The starting design was an 88-residue minibinder modelled against a periplasmic protein from Bacteroidota, which it met with its second and third helices and the loop preceding them.

Target sequence: MKKQLVLIALLLGSYSLVAQSLEGRIRVEGFRSGQVLRESVPVDLFKSFKQDKYKIQFSYKADQVGKRGIVLFDMKTTLIKDGKTIHQSSRKNWPWLPGDMYVPVEAFDLISALQKVAYSDMGRRLDFGGLEKNLSSGNYKIKLEMVPVGEIRGRIIPAEFSFRIE

Starting binder sequence: MTKDEKLKLIASENFDEVFEKLMAIFEKYRQGDSKDFTPEDVDEIMQVIADASKEVAKEIGMEDAETIFKLKKHFLQHLLNKAFKLLA

Computed backbone of the complex, before any changes:
Amino acid sequence: MKKQLVLIALLLGSYSLVAQSLEGRIRVEGFRSGQVLRESVPVDLFKSFKQDKYKIQFSYKADQVGKRGIVLFDMKTTLIKDGKTIHQSSRKNWPWLPGDMYVPVEAFDLISALQKVAYSDMGRRLDFGGLEKNLSSGNYKIKLEMVPVGEIRGRIIPAEFSFRIE
Amino acid sequence: MTKDEKLKLIASENFDEVFEKLMAIFEKYRQGDSKDFTPEDVDEIMQVIADASKEVAKEIGMEDAETIFKLKKHFLQHLLNKAFKLLA
Repeated sequence: MKKQLVLIALLLGSYSLVAQSLEGRIRVEGFRSGQVLRESVPVDLFKSFKQDKYKIQFSYKADQVGKRGIVLFDMKTTLIKDGKTIHQSSRKNWPWLPGDMYVPVEAFDLISALQKVAYSDMGRRLDFGGLEKNLSSGNYKIKLEMVPVGEIRGRIIPAEFSFRIE
Repeated sequence: MTKDEKLKLIASENFDEVFEKLMAIFEKYRQGDSKDFTPEDVDEIMQVIADASKEVAKEIGMEDAETIFKLKKHFLQHLLNKAFKLLA
């Protein structure tokens, strides 16, 4: 009996990695897309998220969930300047439960990607607590994605938001 | 205060013990080159959270499935918040 239960549990665990159907979305609340930003943008954005002026929320539902009631996601950050992708990164296999969850800004490489772009042409790194170079002039778009791991039907609507540096 | 708000506070009050059990996993990722969890580490994380949720539910006398799930969700939320700060 106990051996049969272990075999069933292992089979169910493997089976739950197969063919799921999802729907959900990421939202960035409080940020007005298209706004002009003028100052220490990576630092100011980080502070704004930490102070809950801007919030990242993720919600999804699934007809079946994996082991322990979760789905694993790859969390992708894409940064686009003037229509060109200038950064892409992902964090793989992060667990999320169905329903609404708050996404801390550190979960995406958003801030570090912006900081890297701000300093790339000088080959320097500055302490985040000191004076920091702003982003160069241009139109910036940020795309945040939750990509379910495994064979899954449906999708998560990404968050997209934008700003301009003059 | 709503039932969910009480459960959130209870999870917050018990989170440090949960995190202590997981410290070695997060230290491995903080020191290593990879920022990607393995499925084995995710399974261990979720087992610790599930056990803590059941234990707290028993302590407060509310062992229904909904309460256990809400506690698990609040524990996972705290864990993700802390893990991302450590790995950022």

The binder's third helix lay along the target stretch from Trp94 to Tyr102, presenting Leu76, Leu80 and Phe84 to a largely hydrophobic surface. On its second helix, Asp43 formed salt bridges with target Lys67 and Arg68, while its loop residues Asp36 and Phe37 hydrogen-bonded to the target strand at Lys92.

All structures and outcomes described here were computed rather than measured. Each step altered the working design, the best variant up to that point, and was compared with it.

## Step 1: M46I/N81Q

Binder Met46 rested on target Arg68 and Ile70, and Asn81 grazed target Tyr102 and Pro104. Predicted binding of M46I/N81Q was judged worse, and the pair was dropped. Ile46 kept both partners and Gln81 met Pro104, but binder Val42 lost target Pro95. A branched side chain may have disturbed nearby packing, although neither substitution was tested alone.

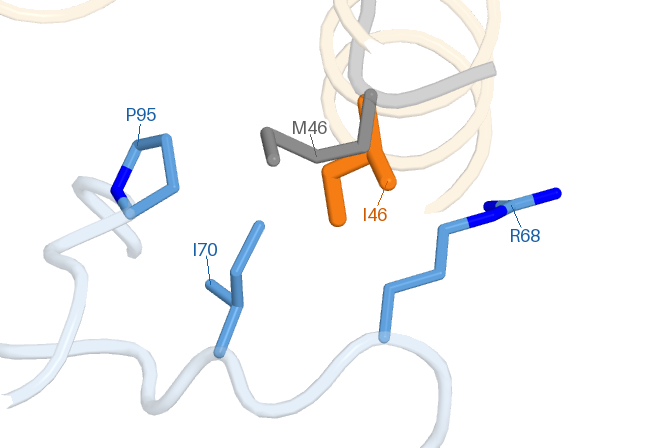
M46I beside target Arg68, Ile70 and Pro95, with the old side chain gray, the new one orange and target residues blue. In every panel, a dashed line is a polar contact in that particular model; the text counts only contacts that most of the models share.

## Step 2: K73T

Lys73, on the binder's third helix, lay against target Leu97 and hydrogen-bonded to the backbone of Pro98 and Asp100. Under K73T, interaction was predicted to be disfavoured, so lysine stayed. Threonine touched only target Met101, probably being too short to reach the backbone carbonyls of that loop.

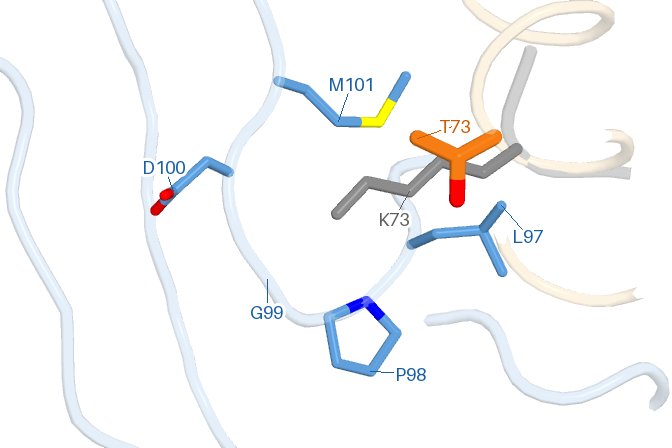
K73T beside target residues Leu97 to Met101.

## Step 3: L87F

Binder Leu87, at the end of the third helix, leaned on target Trp94. L87F was binding-neutral in the prediction and was not kept. Phenylalanine made the same contact, suggesting that a larger hydrophobic group had little to add.

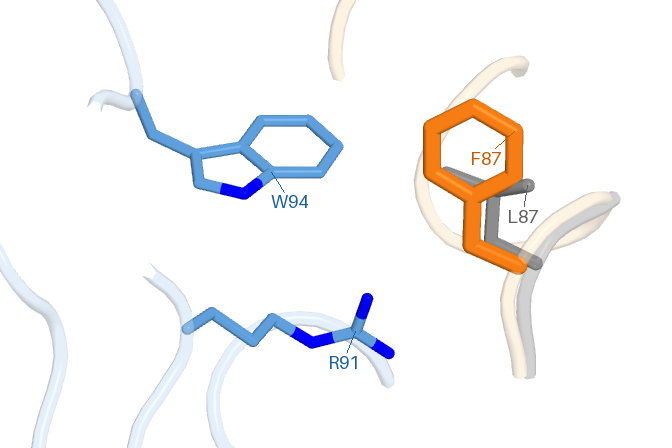
L87F with target Arg91 and Trp94.

## Step 4: M46Y/F69V

This step replaced binder Met46, against target Arg68 and Ile70, and binder Phe69, against target Leu97. Computed binding was judged far worse, and the variant was discarded. It could not be placed reliably on the target, so no contacts explain the loss or divide it between the substitutions.

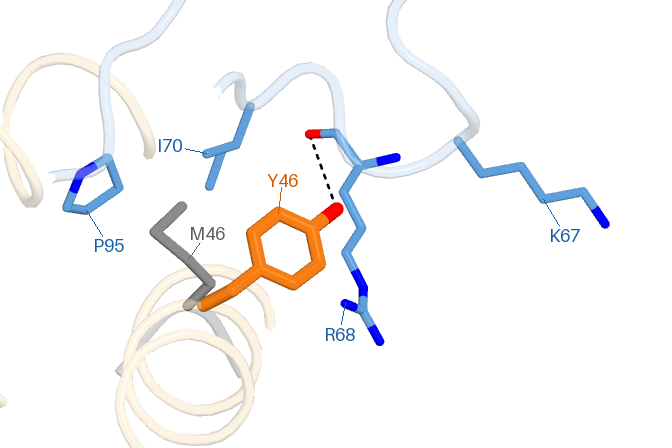
M46Y with target Lys67, Arg68, Ile70 and Pro95.

## Step 5: F69Y/L87D

Binder Phe69 and Leu87 covered target Leu97 and Trp94, respectively. With F69Y/L87D, the modelled interaction was disfavoured, and neither was retained. Tyr69 added a hydrogen bond to the target's Pro98 backbone. Asp87 formed a salt bridge with target Arg91, but left Trp94 and sat near the like-charged Asp109. Lost packing and repulsion may have outweighed the new bonds.

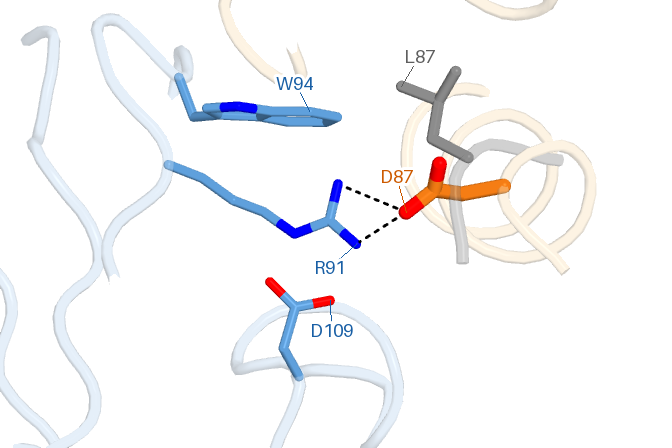
L87D with target Arg91, Trp94 and Asp109.

## Step 6: A88K

The binder's terminal Ala88 sat against target Glu106. A88K was a predicted gain for binding and entered the working design. Lysine only brushed target Arg91 and Asp109, so direct contacts do not explain the gain. Its positive charge may have suited the acidic residues nearby.

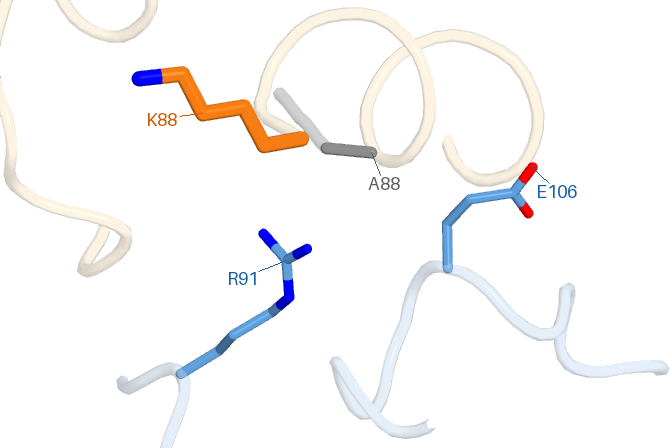
A88K with target Arg91 and Glu106.

## Step 7: D41A/K88Q

Asp41, on the binder's second helix, had no consistent target contact, and Lys88 had only its marginal ones. Predicted binding of D41A/K88Q was judged far better, and both were carried forward. Ala41 likewise found no steady partner, and Gln88 skimmed target Arg91, Glu106, Asp109 and Ser112. Elsewhere, binder Pro39 settled onto target Leu72 and Asn93, and binder Leu80 onto target Pro95. Helix-favouring alanine may have steadied the region around Pro39, but its share of the gain was not isolated.

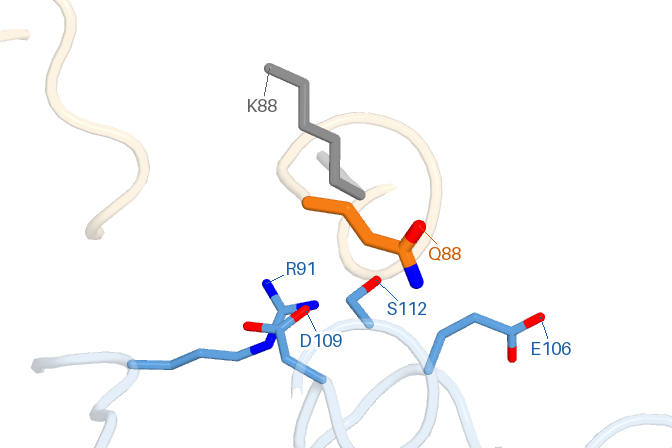
K88Q with target Arg91, Glu106, Asp109 and Ser112.

## Step 8: A83Q

Binder Ala83 faced target Trp94 from the third helix. Under A83Q, interaction was expected to be disfavoured, and alanine remained. Glutamine still touched Trp94, but the backbones of binder Phe84 and Leu87 lost hydrogen bonds to target Arg91. The long polar side chain probably fitted poorly beside the indole ring.

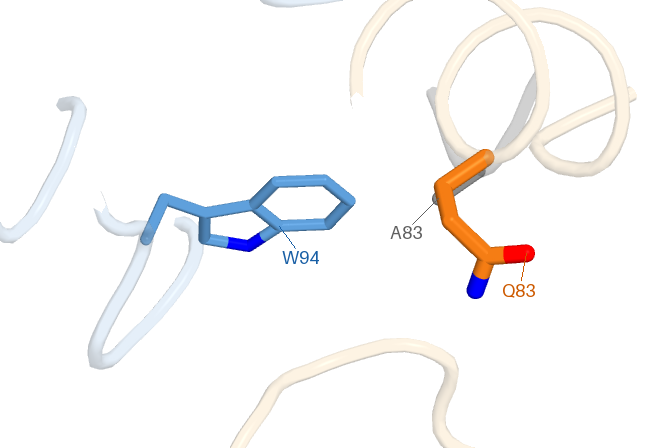
A83Q with target Trp94.

## Step 9: M46D

Binder Met46, lying on target Arg68 and Ile70, was now replaced alone. M46D was computed to be binding-neutral and was not adopted. Aspartate kept both contacts, which suggests that methionine itself was not required.

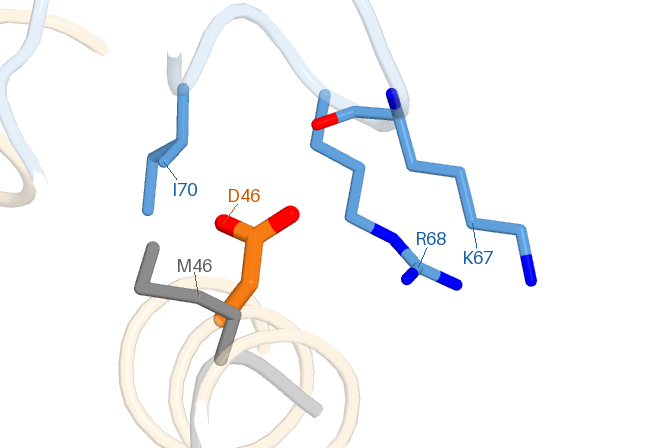
M46D with target Lys67, Arg68 and Ile70.

## Step 10: F69H/F84Y

Binder Phe69 touched target Leu97, while Phe84 nestled among target Met75, Arg91, Trp94, Trp96, Pro104, Glu106 and Ala107. Modelled binding of F69H/F84Y was judged far worse, and the pair was rejected. Tyr84 retained only Glu106, and His69 scarcely reached target Leu97 and Pro98. The pocket plausibly could not accommodate a hydroxyl group, though histidine may also have contributed.

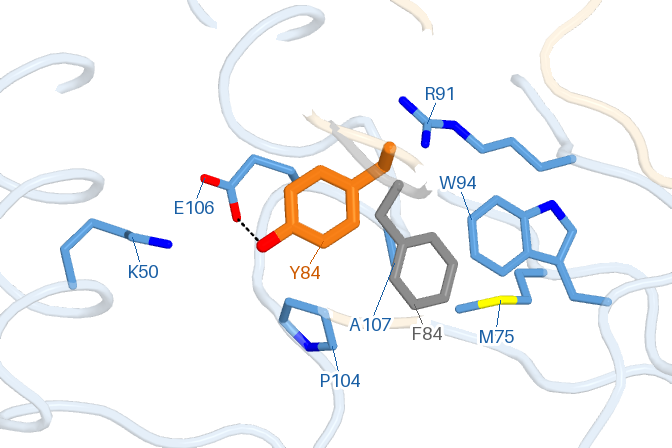
F84Y with target residues including Met75, Arg91, Trp94, Pro104 and Glu106.

## Step 11: K73R/K85R

Binder Lys73 engaged the target segment from Leu97 to Met101, and Lys85 touched target Glu106 near the like-charged Lys50. With K73R/K85R, interaction was predicted to be essentially unaffected, so both lysines stayed. Arg85 still met Glu106, and Arg73 preserved both backbone hydrogen bonds. Taken with K73T, this suggests that position 73 needed a long, positively charged donor.

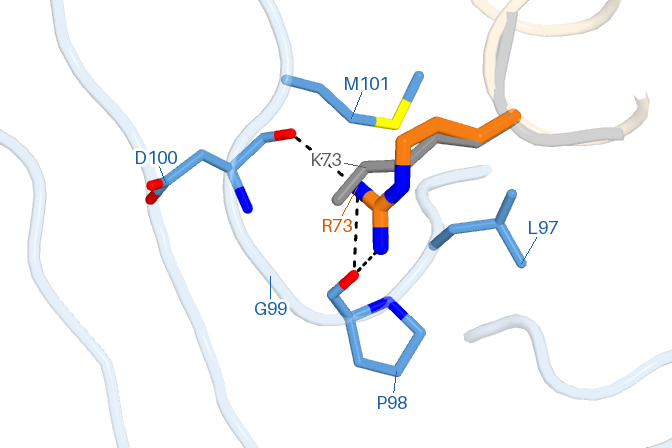
K73R beside target residues Leu97 to Met101.

## Step 12: Q47E

Gln47, on the binder's second helix, lay against target Arg68 and hydrogen-bonded to it. Q47E was binding-neutral in the model and was set aside. Glutamate exchanged the hydrogen bond for a salt bridge, whose benefit may have been offset by the cost of stripping water from the charges.

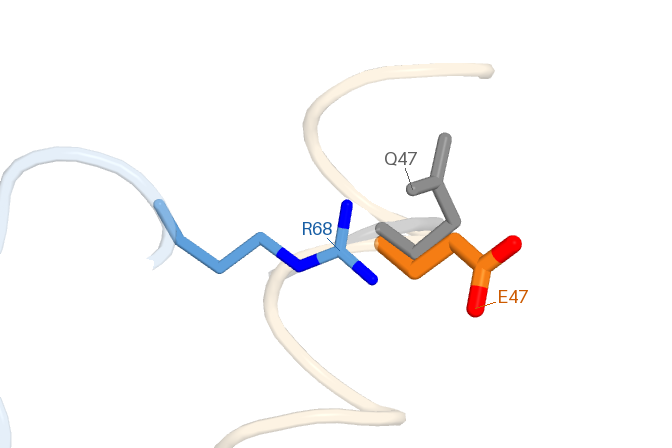
Q47E with target Arg68.

## Step 13: F69L/A83Q

Binder Phe69 and Ala83 contacted target Leu97 and Trp94, respectively. Predicted binding of F69L/A83Q was judged worse, leaving the working design unchanged. Leu69 made no lasting contact, while Gln83 stayed on Trp94. Since A83Q had been unfavourable alone, it could account for this result.

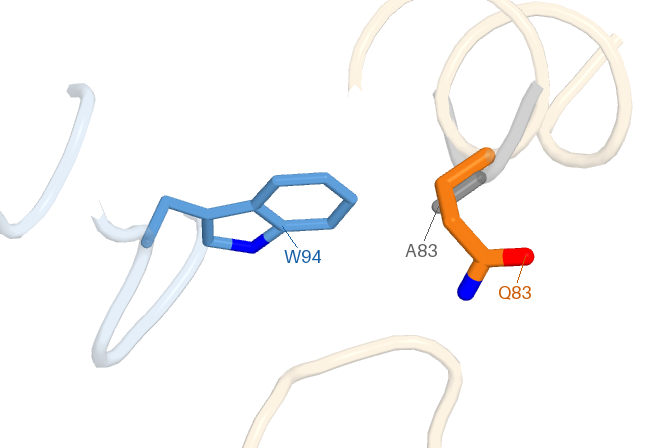
A83Q, here paired with F69L, beside target Trp94.

## Step 14: F37P/A83V

Binder Phe37 bonded through its backbone to target Lys92 and Asn93 and, like Ala83, touched target Trp94. Under F37P/A83V, the computed interaction was favoured, and both joined the working design. Proline, lacking an amide hydrogen, lost the Lys92 bond but kept the other contacts. Val83 remained on Trp94, which gained packing from binder Phe26 and a hydrogen bond from binder Asp36. Closer enclosure of this tryptophan may explain the gain, which cannot be assigned to either substitution alone.

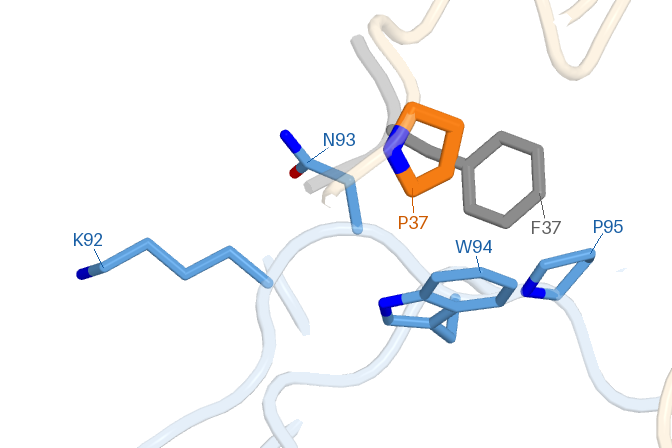
F37P beside target residues Lys92 to Pro95.

## Step 15: P37A/F69L

Binder Pro37 rested on target Asn93 and Trp94, and Phe69 on target Leu97. P37A/F69L was predicted to be binding-neutral and was not kept. Ala37 restored the backbone bond to target Lys92, while binder Asp36 lost its bond to Trp94 and Leu69 hardly reached Leu97. These changes may have balanced, and neither Pro37 nor Phe69 appeared indispensable.

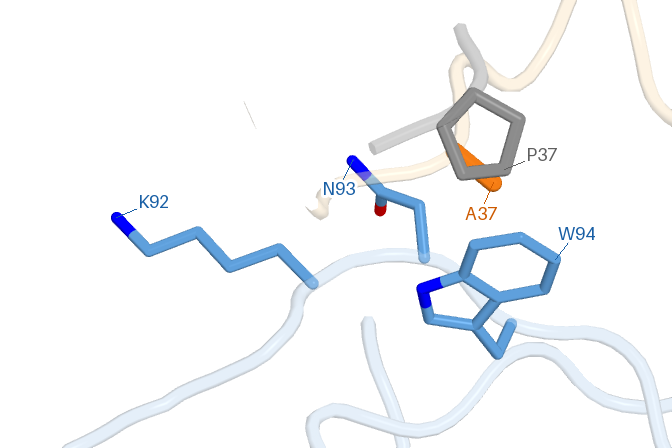
P37A with target Lys92, Asn93 and Trp94.

## The final design and the target's preferences

The best design was that of step 14, differing from the start by F37P/D41A/A83V/A88Q. Its predicted binding was far better than the starting design's, and its interface was modelled with confidence.

Final binder sequence: MTKDEKLKLIASENFDEVFEKLMAIFEKYRQGDSKDPTPEAVDEIMQVIADASKEVAKEIGMEDAETIFKLKKHFLQHLLNKVFKLLQ

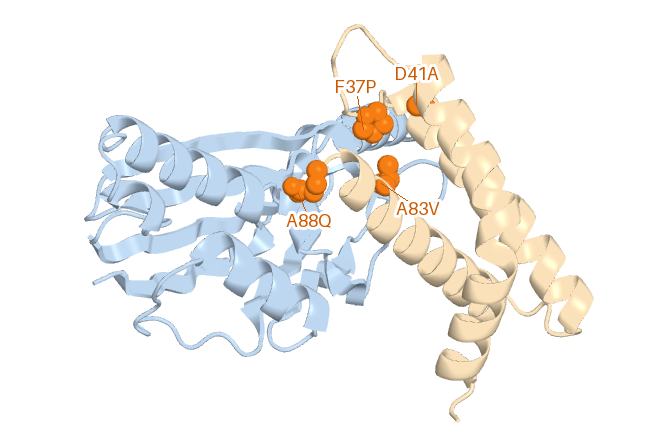
The final complex, with the target pale blue, the binder pale orange and side chains that differ from the start as orange spheres.

The predictions favoured a hydrophobic binder face over target Trp94 to Leu97. It comprised Leu76 and Leu80, which were never varied, phenylalanine at 84, a small nonpolar residue at 83, and leucine or phenylalanine at 87. Around it, they favoured lysine or arginine at 73 to reach the target backbone, and accepted glutamine or glutamate at 47, which joined the unvaried Asp43 in holding target Arg68. Alanine at 41 with glutamine at 88 brought the largest predicted gain despite little direct contact, and proline or alanine served at 37.

The predictions argued most directly against threonine at 73 and glutamine at 83. Tyrosine at 84, aspartate at 87, isoleucine or tyrosine at 46, and valine, histidine or tyrosine at 69 also accompanied losses, though only in paired substitutions. Overall, the models favoured keeping target Trp94 closely surrounded by nonpolar side chains over trading that packing for additional polar bonds.